The target was a UBN2 domain-containing protein from Mesangiospermae.

Target sequence: MFNGLNFSDWCEQIQFHLGVMGLDLSLRVEKLATITDTSNDDEKNIHDAWEKSNRLSLMFMRMSVANNIKFALPHTESAKKFMKFVGERSQTTDKSLAGTLMATLTTMKFDGM

Starting minibinder sequence: SDSDELIRLKRRAIRILQRGIRRNQRIAREAGGAEAARARRRVAFYRAQIRLARKLIRQLLNQ

In silico complex, binder last:
């Protein structure tokens, strides 16, 4: 639970869980172009995966932040922006979250197989 | 629903973490020194993540 004092630890745990659940796409890449009737199957699949990643990861992150902090944050439908806003509310120094997540996921994937 | 999907993904994540725990407990028994210590720390971390995942599932089920 993020309580305003532990963003680096919170963010590390959040990104770990998102990676294990396969929901980290919307944090790594920007939203792609809107699907049209002429979009191919690969484009439709990537769009759906990105939307699912964004929607479910945002739901998870919102449940992991204390209500008094969550309701003070700017509104967003972007998981990446939500995480940015939580970090801006915190006074923690910036850390390399991608490096920590990748190291943890690599160890777990090889160990969990 | 989105809640049901997240529950399903969290349950899958727990199974993955449980497999990681079993493998690292084996490493901790069979390796020495720093490698065994790292494996024990991974077990503790995975157990903590399972506890958090179960808490989230309970919250989603009680909505």
């Amino acid at each position: 639970m993020f309580n305003g004092l532990n963003f680096s630890d919170w963010c590390e745990q959040i990104q770990f869980h998102l990676g294990v659940m396969g929901l980290d796409l919307s944090l790594r890449v920007e939203k792609l172009a809107t699907i049209t009737d002429t979009s191919n199957d690969d484009e439709k699949n990537i769009h759906d995966a990105w939307e699912k990643s964004n929607r479910l990861s945002l739901m998870f992150m919102r449940m992991s932040v204390a209500n008094n902090i969550k309701f003070a944050l700017p509104h967003t439908e972007s998981a990446k922006k939500f995480m940015k806003f939580v970090g801006e509310r915190s006074q923690t120094t910036d850390k390399s979250l991608a490096g920590t997540l990748m190291a943890t996921l690599t160890t777990m994937k090889f160990d969990g197989m | 629903s989105d809640s049901d999907e997240l529950i399903r993904l969290k349950r899958r994540a727990i199974r993955i973490l449980q497999r990681g725990i079993r493998r690292n407990q084996r490493i901790a028994r069979e390796a020495g020194g720093a490698e065994a210590a790292r494996a024990r720390r991974r077990v503790a971390f995975y157990r903590a993540q399972i506890r958090l995942a179960r808490k989230l599932i309970r919250q989603l089920l009680n909505q």

All structures and binding outcomes described here were predicted by computation, and none was measured in an experiment.

## Variant 1

The binder swaps E5W, I16W, Q49Y and L52H were together predicted to be strongly deleterious. In the starting design, binder E5 formed a salt bridge with target K52, I16 lay against target M108, and Q49 hydrogen-bonded to target H17, which binder L52 only grazed. The variant could not be placed reliably on the target. Losing the charge pair or crowding the interface with rings may have hurt, but no single swap could be blamed.

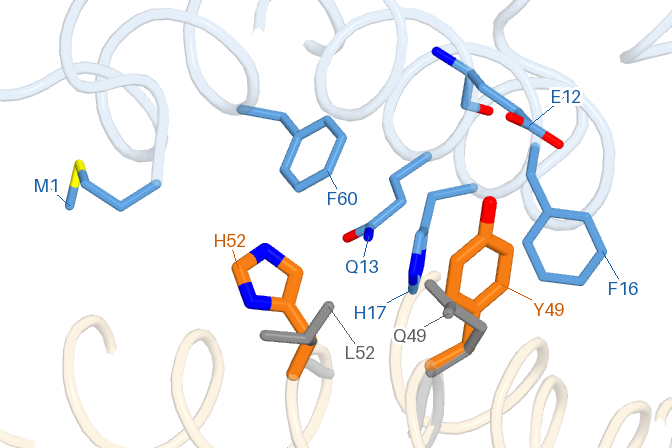
Q49Y and L52H overlaid on the earlier pose near target Q13, F16, H17 and F60, with old side chains gray, new ones orange and target residues blue. These views use one predicted model apiece and draw its polar contacts as dashes; some don't hold up in repeat predictions, and the text doesn't count them.

## Variant 2

With Q49H alone, the binder was predicted to bind more weakly. The glutamine, on the binder's second helix, had rested against target F16 and H17 while hydrogen-bonding to the latter. Histidine can also form hydrogen bonds, but its rigid ring may have suited this spot less well than a flexible amide. No dependable model of the complex emerged to test that idea.

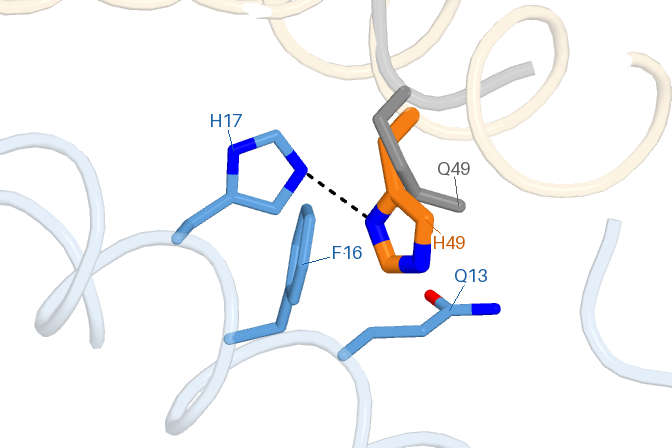
Binder swap Q49H beside target Q13, F16 and H17.

## Variant 3

Combining E5P, N24T, A53E and Q59H had a large negative predicted effect. The swaps removed the side chains that paired with target K52 and hydrogen-bonded to target D111, whereas binder A53 and Q59 had only brushed target H17 and M63, respectively. The new binding geometry was uncertain. Proline may have disturbed the first helix, and glutamate may have been too large for the space left by an alanine.

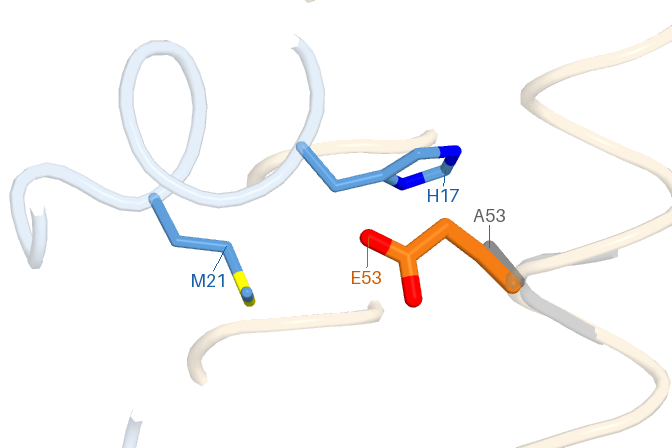
A53E superimposed on the earlier pose, with target H17 and M21.

## Variant 4

The variant carrying E5K, R23Q, L52A and L60V underperformed badly in silico. Binder R23 had touched target D111 and G112, L52 had skimmed target Q13 and H17, and L60 had leaned on target M63. Their replacements could not be located with confidence. One plausible cost was the charge reversal at binder position 5, which would turn attraction to target K52 into repulsion.

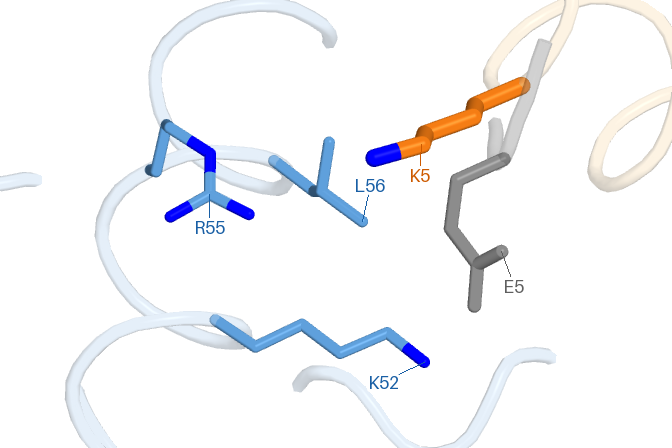
Binder swap E5K with target K52, R55 and L56.

## Variant 5

E5Q, L9K and Q49K were predicted to destabilize the complex severely. Binder L9 had occupied a hydrophobic patch formed by target M21 and L23, an unlikely home for a charged lysine. The other swaps removed the charge facing target K52 and the amide bonded to target H17. With no trustworthy arrangement of the two chains, each remained a possible cause.

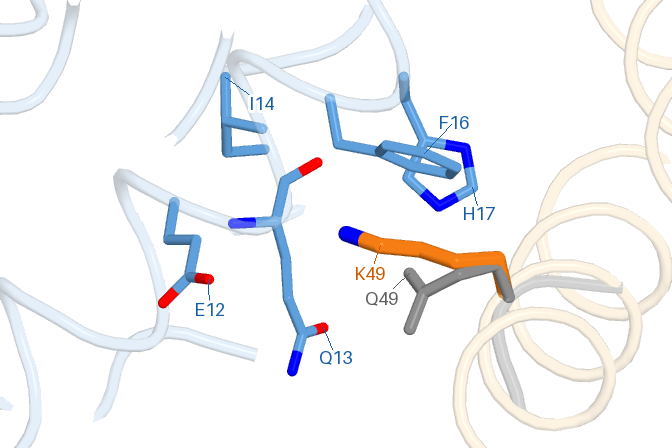
Q49K laid over the earlier pose, near target Q13, F16 and H17.

## Variant 6

The single swap F45M gave a binder predicted to bind much more weakly. On the second helix, F45 had contacted target F16 and T104, while the methionine variant found no convincing placement. Both side chains are hydrophobic, so the result suggested that the broad, rigid ring mattered beside target F16. The starting sequence remained the working design.

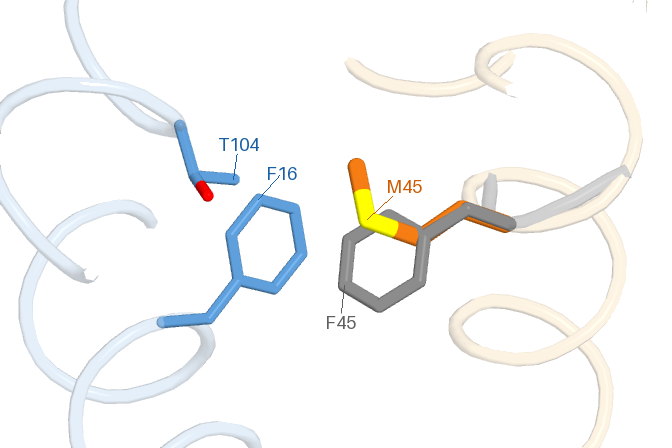
F45M overlaid on the earlier pose, with target F16 and T104.

## Variant 7

L56I was predicted to be beneficial, and it entered the working design. Like the leucine before it, binder I56 sat against target F60 and M63. The differences lay elsewhere: binder L52 settled onto target H17 and F60, binder A13 eased away from target V20, and binder L17 and Y46 left target M108. Isoleucine branches closer to the backbone, which may have adjusted how the helices sat while preserving the hydrophobic match.

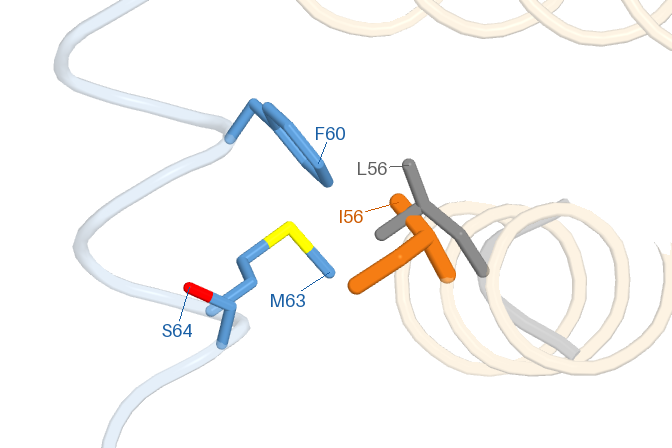
Binder swap L56I next to target F60, M63 and S64.

## Variant 8

A variant with A13S, F45W, Q49A and L60I underperformed the working design in silico. Binder S13 stayed at the fringe of target V20 and M21, and I60 kept the contact with target M63. The tryptophan reached beyond target F16 to E12 and Q13. Binder A49 still hydrogen-bonded to target H17, but through its backbone, and no longer met target Q13. Losing the glutamine side chain may have outweighed any gain, although the swaps were not separated.

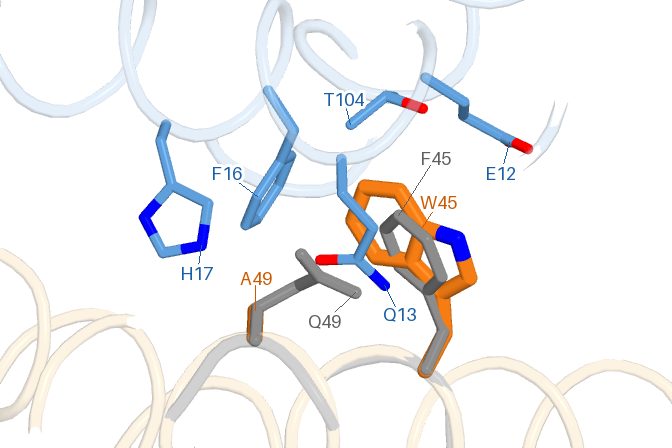
Q49A and F45W near target E12, Q13, F16 and H17, with the old binder laid onto the new pose.

## Variant 9

Together, E5Y, A13M and L60M were predicted to stabilize the complex, and all three were carried forward. Where alanine had hardly reached the target, binder M13 now nestled among target F16, H17, V20 and M21. Binder Y5 stayed against target K52 and L56 without the salt bridge, and M60 maintained the contact with target M63. Binder I16 slipped off target V20, as did binder L52 off target F60. Filling a largely hydrophobic hollow with flexible methionine was the likeliest benefit, though A13M was never tested alone.

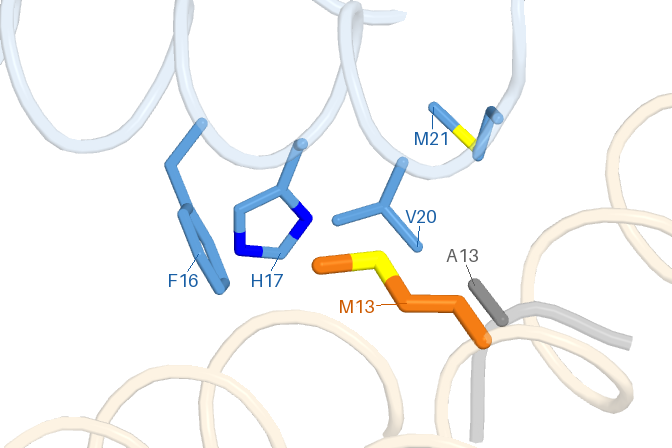
Binder swap A13M among target F16, H17, V20 and M21.

## Variant 10

The predicted effect of Y5D, L6I, M13Y and F45V was strongly negative. Binder Y5 had lain along target K52 and L56, L6 had fitted against target M21, M59 and F60, and both M13 and F45 had met target F16. The variant's position was unresolved. Tyrosine may have been too bulky for the methionine's site and valine too short to replace a ring, but the other swaps could also have contributed.

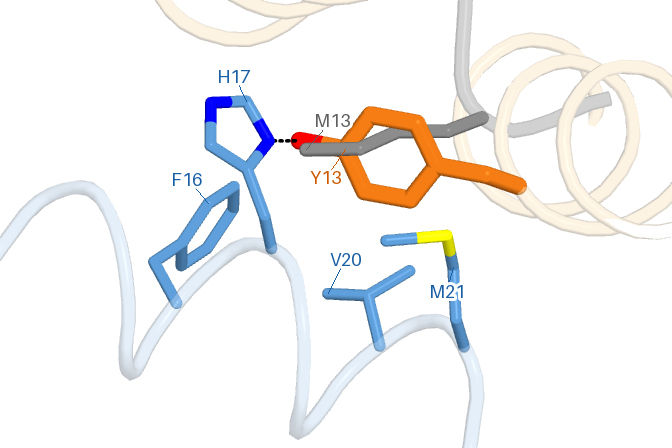
Binder swap M13Y with target F16, H17, V20 and M21.

## Variant 11

L6N, L17Y and Q49M were predicted to weaken binding greatly. Asparagine brought a polar group to the position facing target M21, M59 and F60, tyrosine enlarged a side chain touching target F16, and methionine lacked the amide that had bonded to target H17. Any of these could have been costly, and the modelled complex was too uncertain to distinguish them.

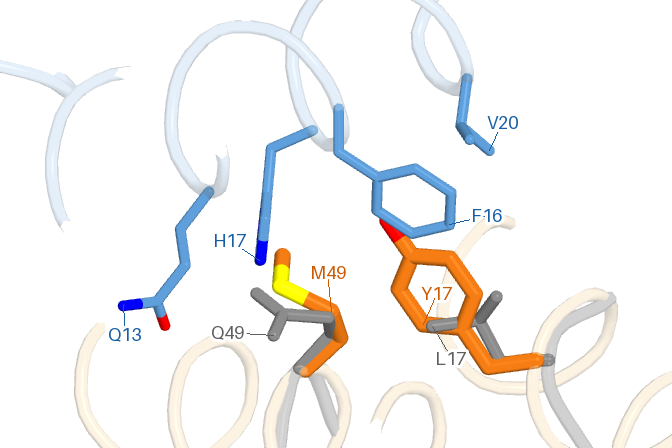
Q49M and L17Y superimposed on the earlier pose, near target Q13, F16, H17 and V20.

## Variant 12

Q49H, now made alone in the updated working design, was predicted to be highly deleterious. Yet histidine retained the glutamine's contacts with target Q13, F16 and H17, including the hydrogen bond. Only the contact between binder Q59 and target M63 disappeared, so the contacts did not explain a drop of this size.

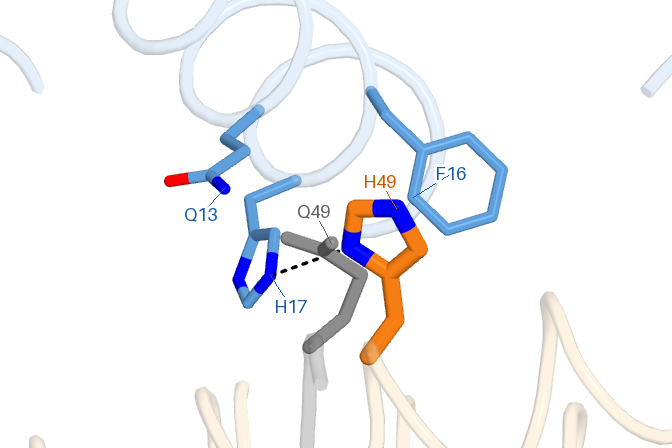
Binder swap Q49H facing target Q13, F16 and H17.

## Variant 13

On its own, Q49M underperformed by a wide margin in silico. Methionine is close to glutamine in size and flexibility but cannot reproduce its hydrogen bond to target H17, and no credible binding mode was found. Taken with the histidine variants, this suggested that binder position 49 needed both the polarity and the shape of glutamine.

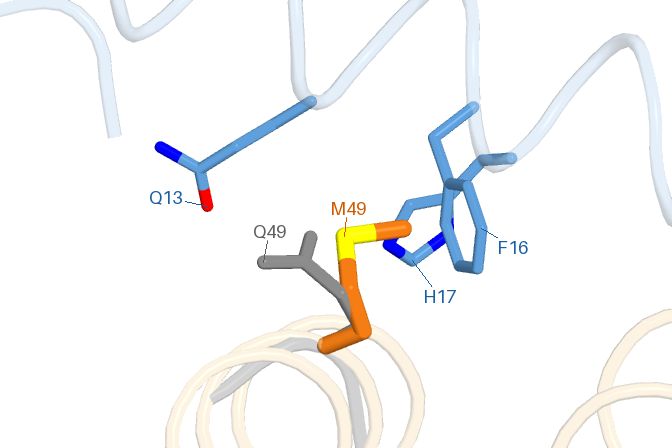
Q49M laid over the earlier pose, beside target Q13, F16 and H17.

## Variant 14

With Y5E, K10E, A48S and Q59E, the binder was predicted to bind more tightly, and this became the working design. Restoring binder E5 restored the salt bridge to target K52. Binder E10 hydrogen-bonded to target H17 as lysine had, but lay against target H17 and M21 instead of M21 and F60. Position 48 made no lasting contact before or after, and E59 drew back from target M63.

Elsewhere, binder K55 gained a hydrogen bond to the backbone of target M63, and binder I16 and L52 regained target V20 and F60, respectively. Binder D2 lost its packing against target R55 and M59, as did binder Q49 against target H17. The glutamates at positions 5 and 10 were plausible contributors, but neither was isolated.

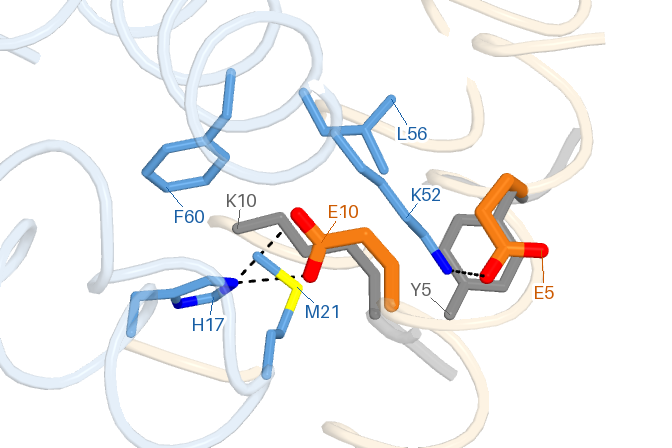
Binder swaps K10E and Y5E with target H17, M21, K52, L56 and F60.

## Variant 15

A large destabilization was predicted for E10R, M13I, I56F and E59R. Arginines replaced the glutamate bonded to target H17 and the one at the edge of target M63. Isoleucine may have lacked methionine's reach around target V20 and M21, while phenylalanine may have crowded target F60 and M63. These remained guesses, because the variant had no well-defined position on the target.

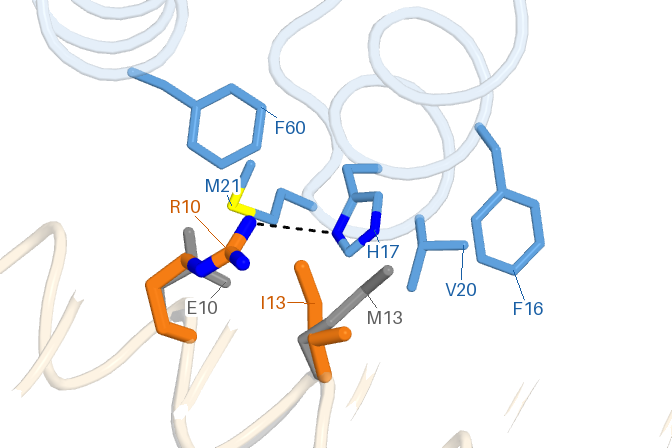
Binder swaps M13I and E10R near target F16, H17, V20 and M21.

## Variant 16

The set E10M, M13K, F45R and I56M was predicted to make binding far weaker. Binder M10 touched target M21 and F60 but gave up the hydrogen bond to target H17. Binder K13 formed one instead, while losing target F16 and bringing a charge beside target V20 and M21. R45 made no stable contact where phenylalanine had met target Q13 and F16. Although binder M56 kept target F60 and M63, binder Y46 lost target F16, and binder L52 lost target H17 and F60. Poorer coverage of the target's aromatic side chains was a likely cost.

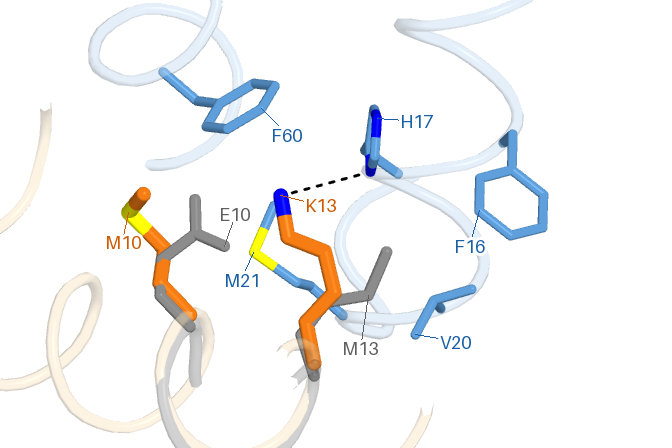
Binder swaps M13K and E10M beside target F16, H17, V20, M21 and F60.

## Variant 17

E10A, I56T and E59K had a negative predicted effect. Alanine lost the hydrogen bond to target H17, and the smaller, more polar threonine held target F60 but not M63. Binder K59 lay against target M63 and bonded to its backbone in place of binder K55. Binder Q63 also reached that methionine, and the backbone of binder Q49 bonded to target H17. These gains apparently fell short, perhaps because binder M13 also left target F16 and binder L52 left target F60.

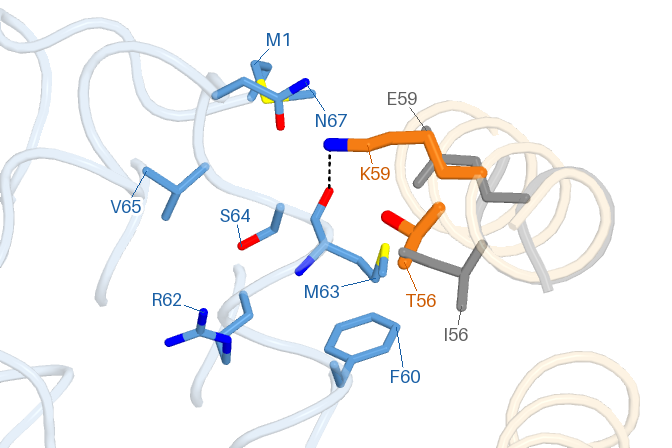
Binder swaps E59K and I56T with target F60, R62, M63 and S64.

## Variant 18

S3F, E10S, A53S and M60V were predicted to be roughly neutral, so the working design was unchanged. Binder F3 made fuller contact with target M59, V60 stayed on target M63, and binder Q63 joined it there. Binder S10 lost the hydrogen bond to target H17, but S53 supplied another, and binder Q49 bonded to target Q13. Meanwhile, binder L6 and L9 came away from target M21. Gains and losses seemed to cancel.

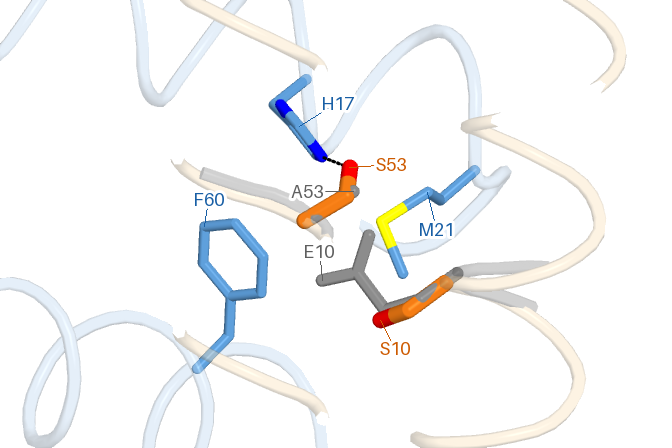
Binder swaps E10S and A53S around target H17, M21 and F60.

## The final design and what the target favored

The best design was variant 14, which carried K10E, A13M, A48S, L56I, Q59E and L60M and far outperformed the starting binder in silico.

Final sequence: SDSDELIRLERRMIRILQRGIRRNQRIAREAGGAEAARARRRVAFYRSQIRLARKIIREMLNQ

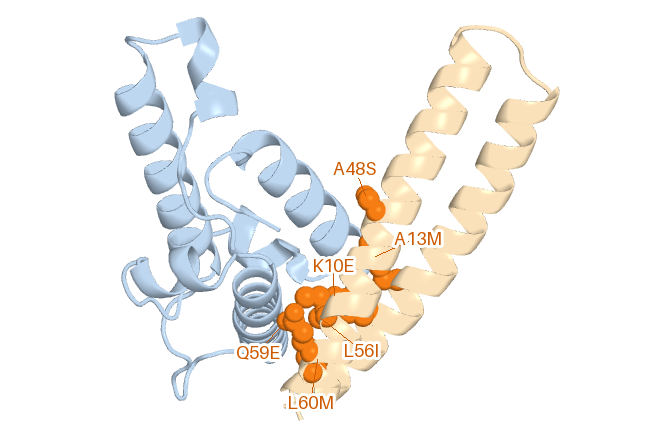
The whole final complex, with the target pale blue, the binder pale orange and side chains that differ from the start as orange spheres.

The predictions favored a binder that covered the target's hydrophobic surface with closely fitting side chains. On the first helix, that meant leucines at positions 6 and 9 against target M21 and its neighbors, methionine at 13 among target F16, H17, V20 and M21, and leucine at 17 on target F16. On the second, it meant aromatic rings at 45 and 46 beside target F16 and isoleucine at 56 against target F60 and M63. Binder position 60 seemed more permissive, since several hydrophobic side chains kept its contact.

The favored polar contacts centered on target H17, which was hydrogen-bonded by glutamine at binder position 49 and glutamate at 10. The latter appeared more replaceable, at least in a variant that also had serine at 53. Acidic binder residues at 2 and 5 paired with target R55 and K52, although one improved variant lacked the K52 bridge, and binder K55 reached the backbone of target M63.

The predictions argued most directly against replacing binder Q49 with histidine or methionine, or F45 with methionine. Less directly, because the swaps came in groups, they disfavored polar or charged residues at binder positions 6, 9 and 13, and proline or lysine at 5.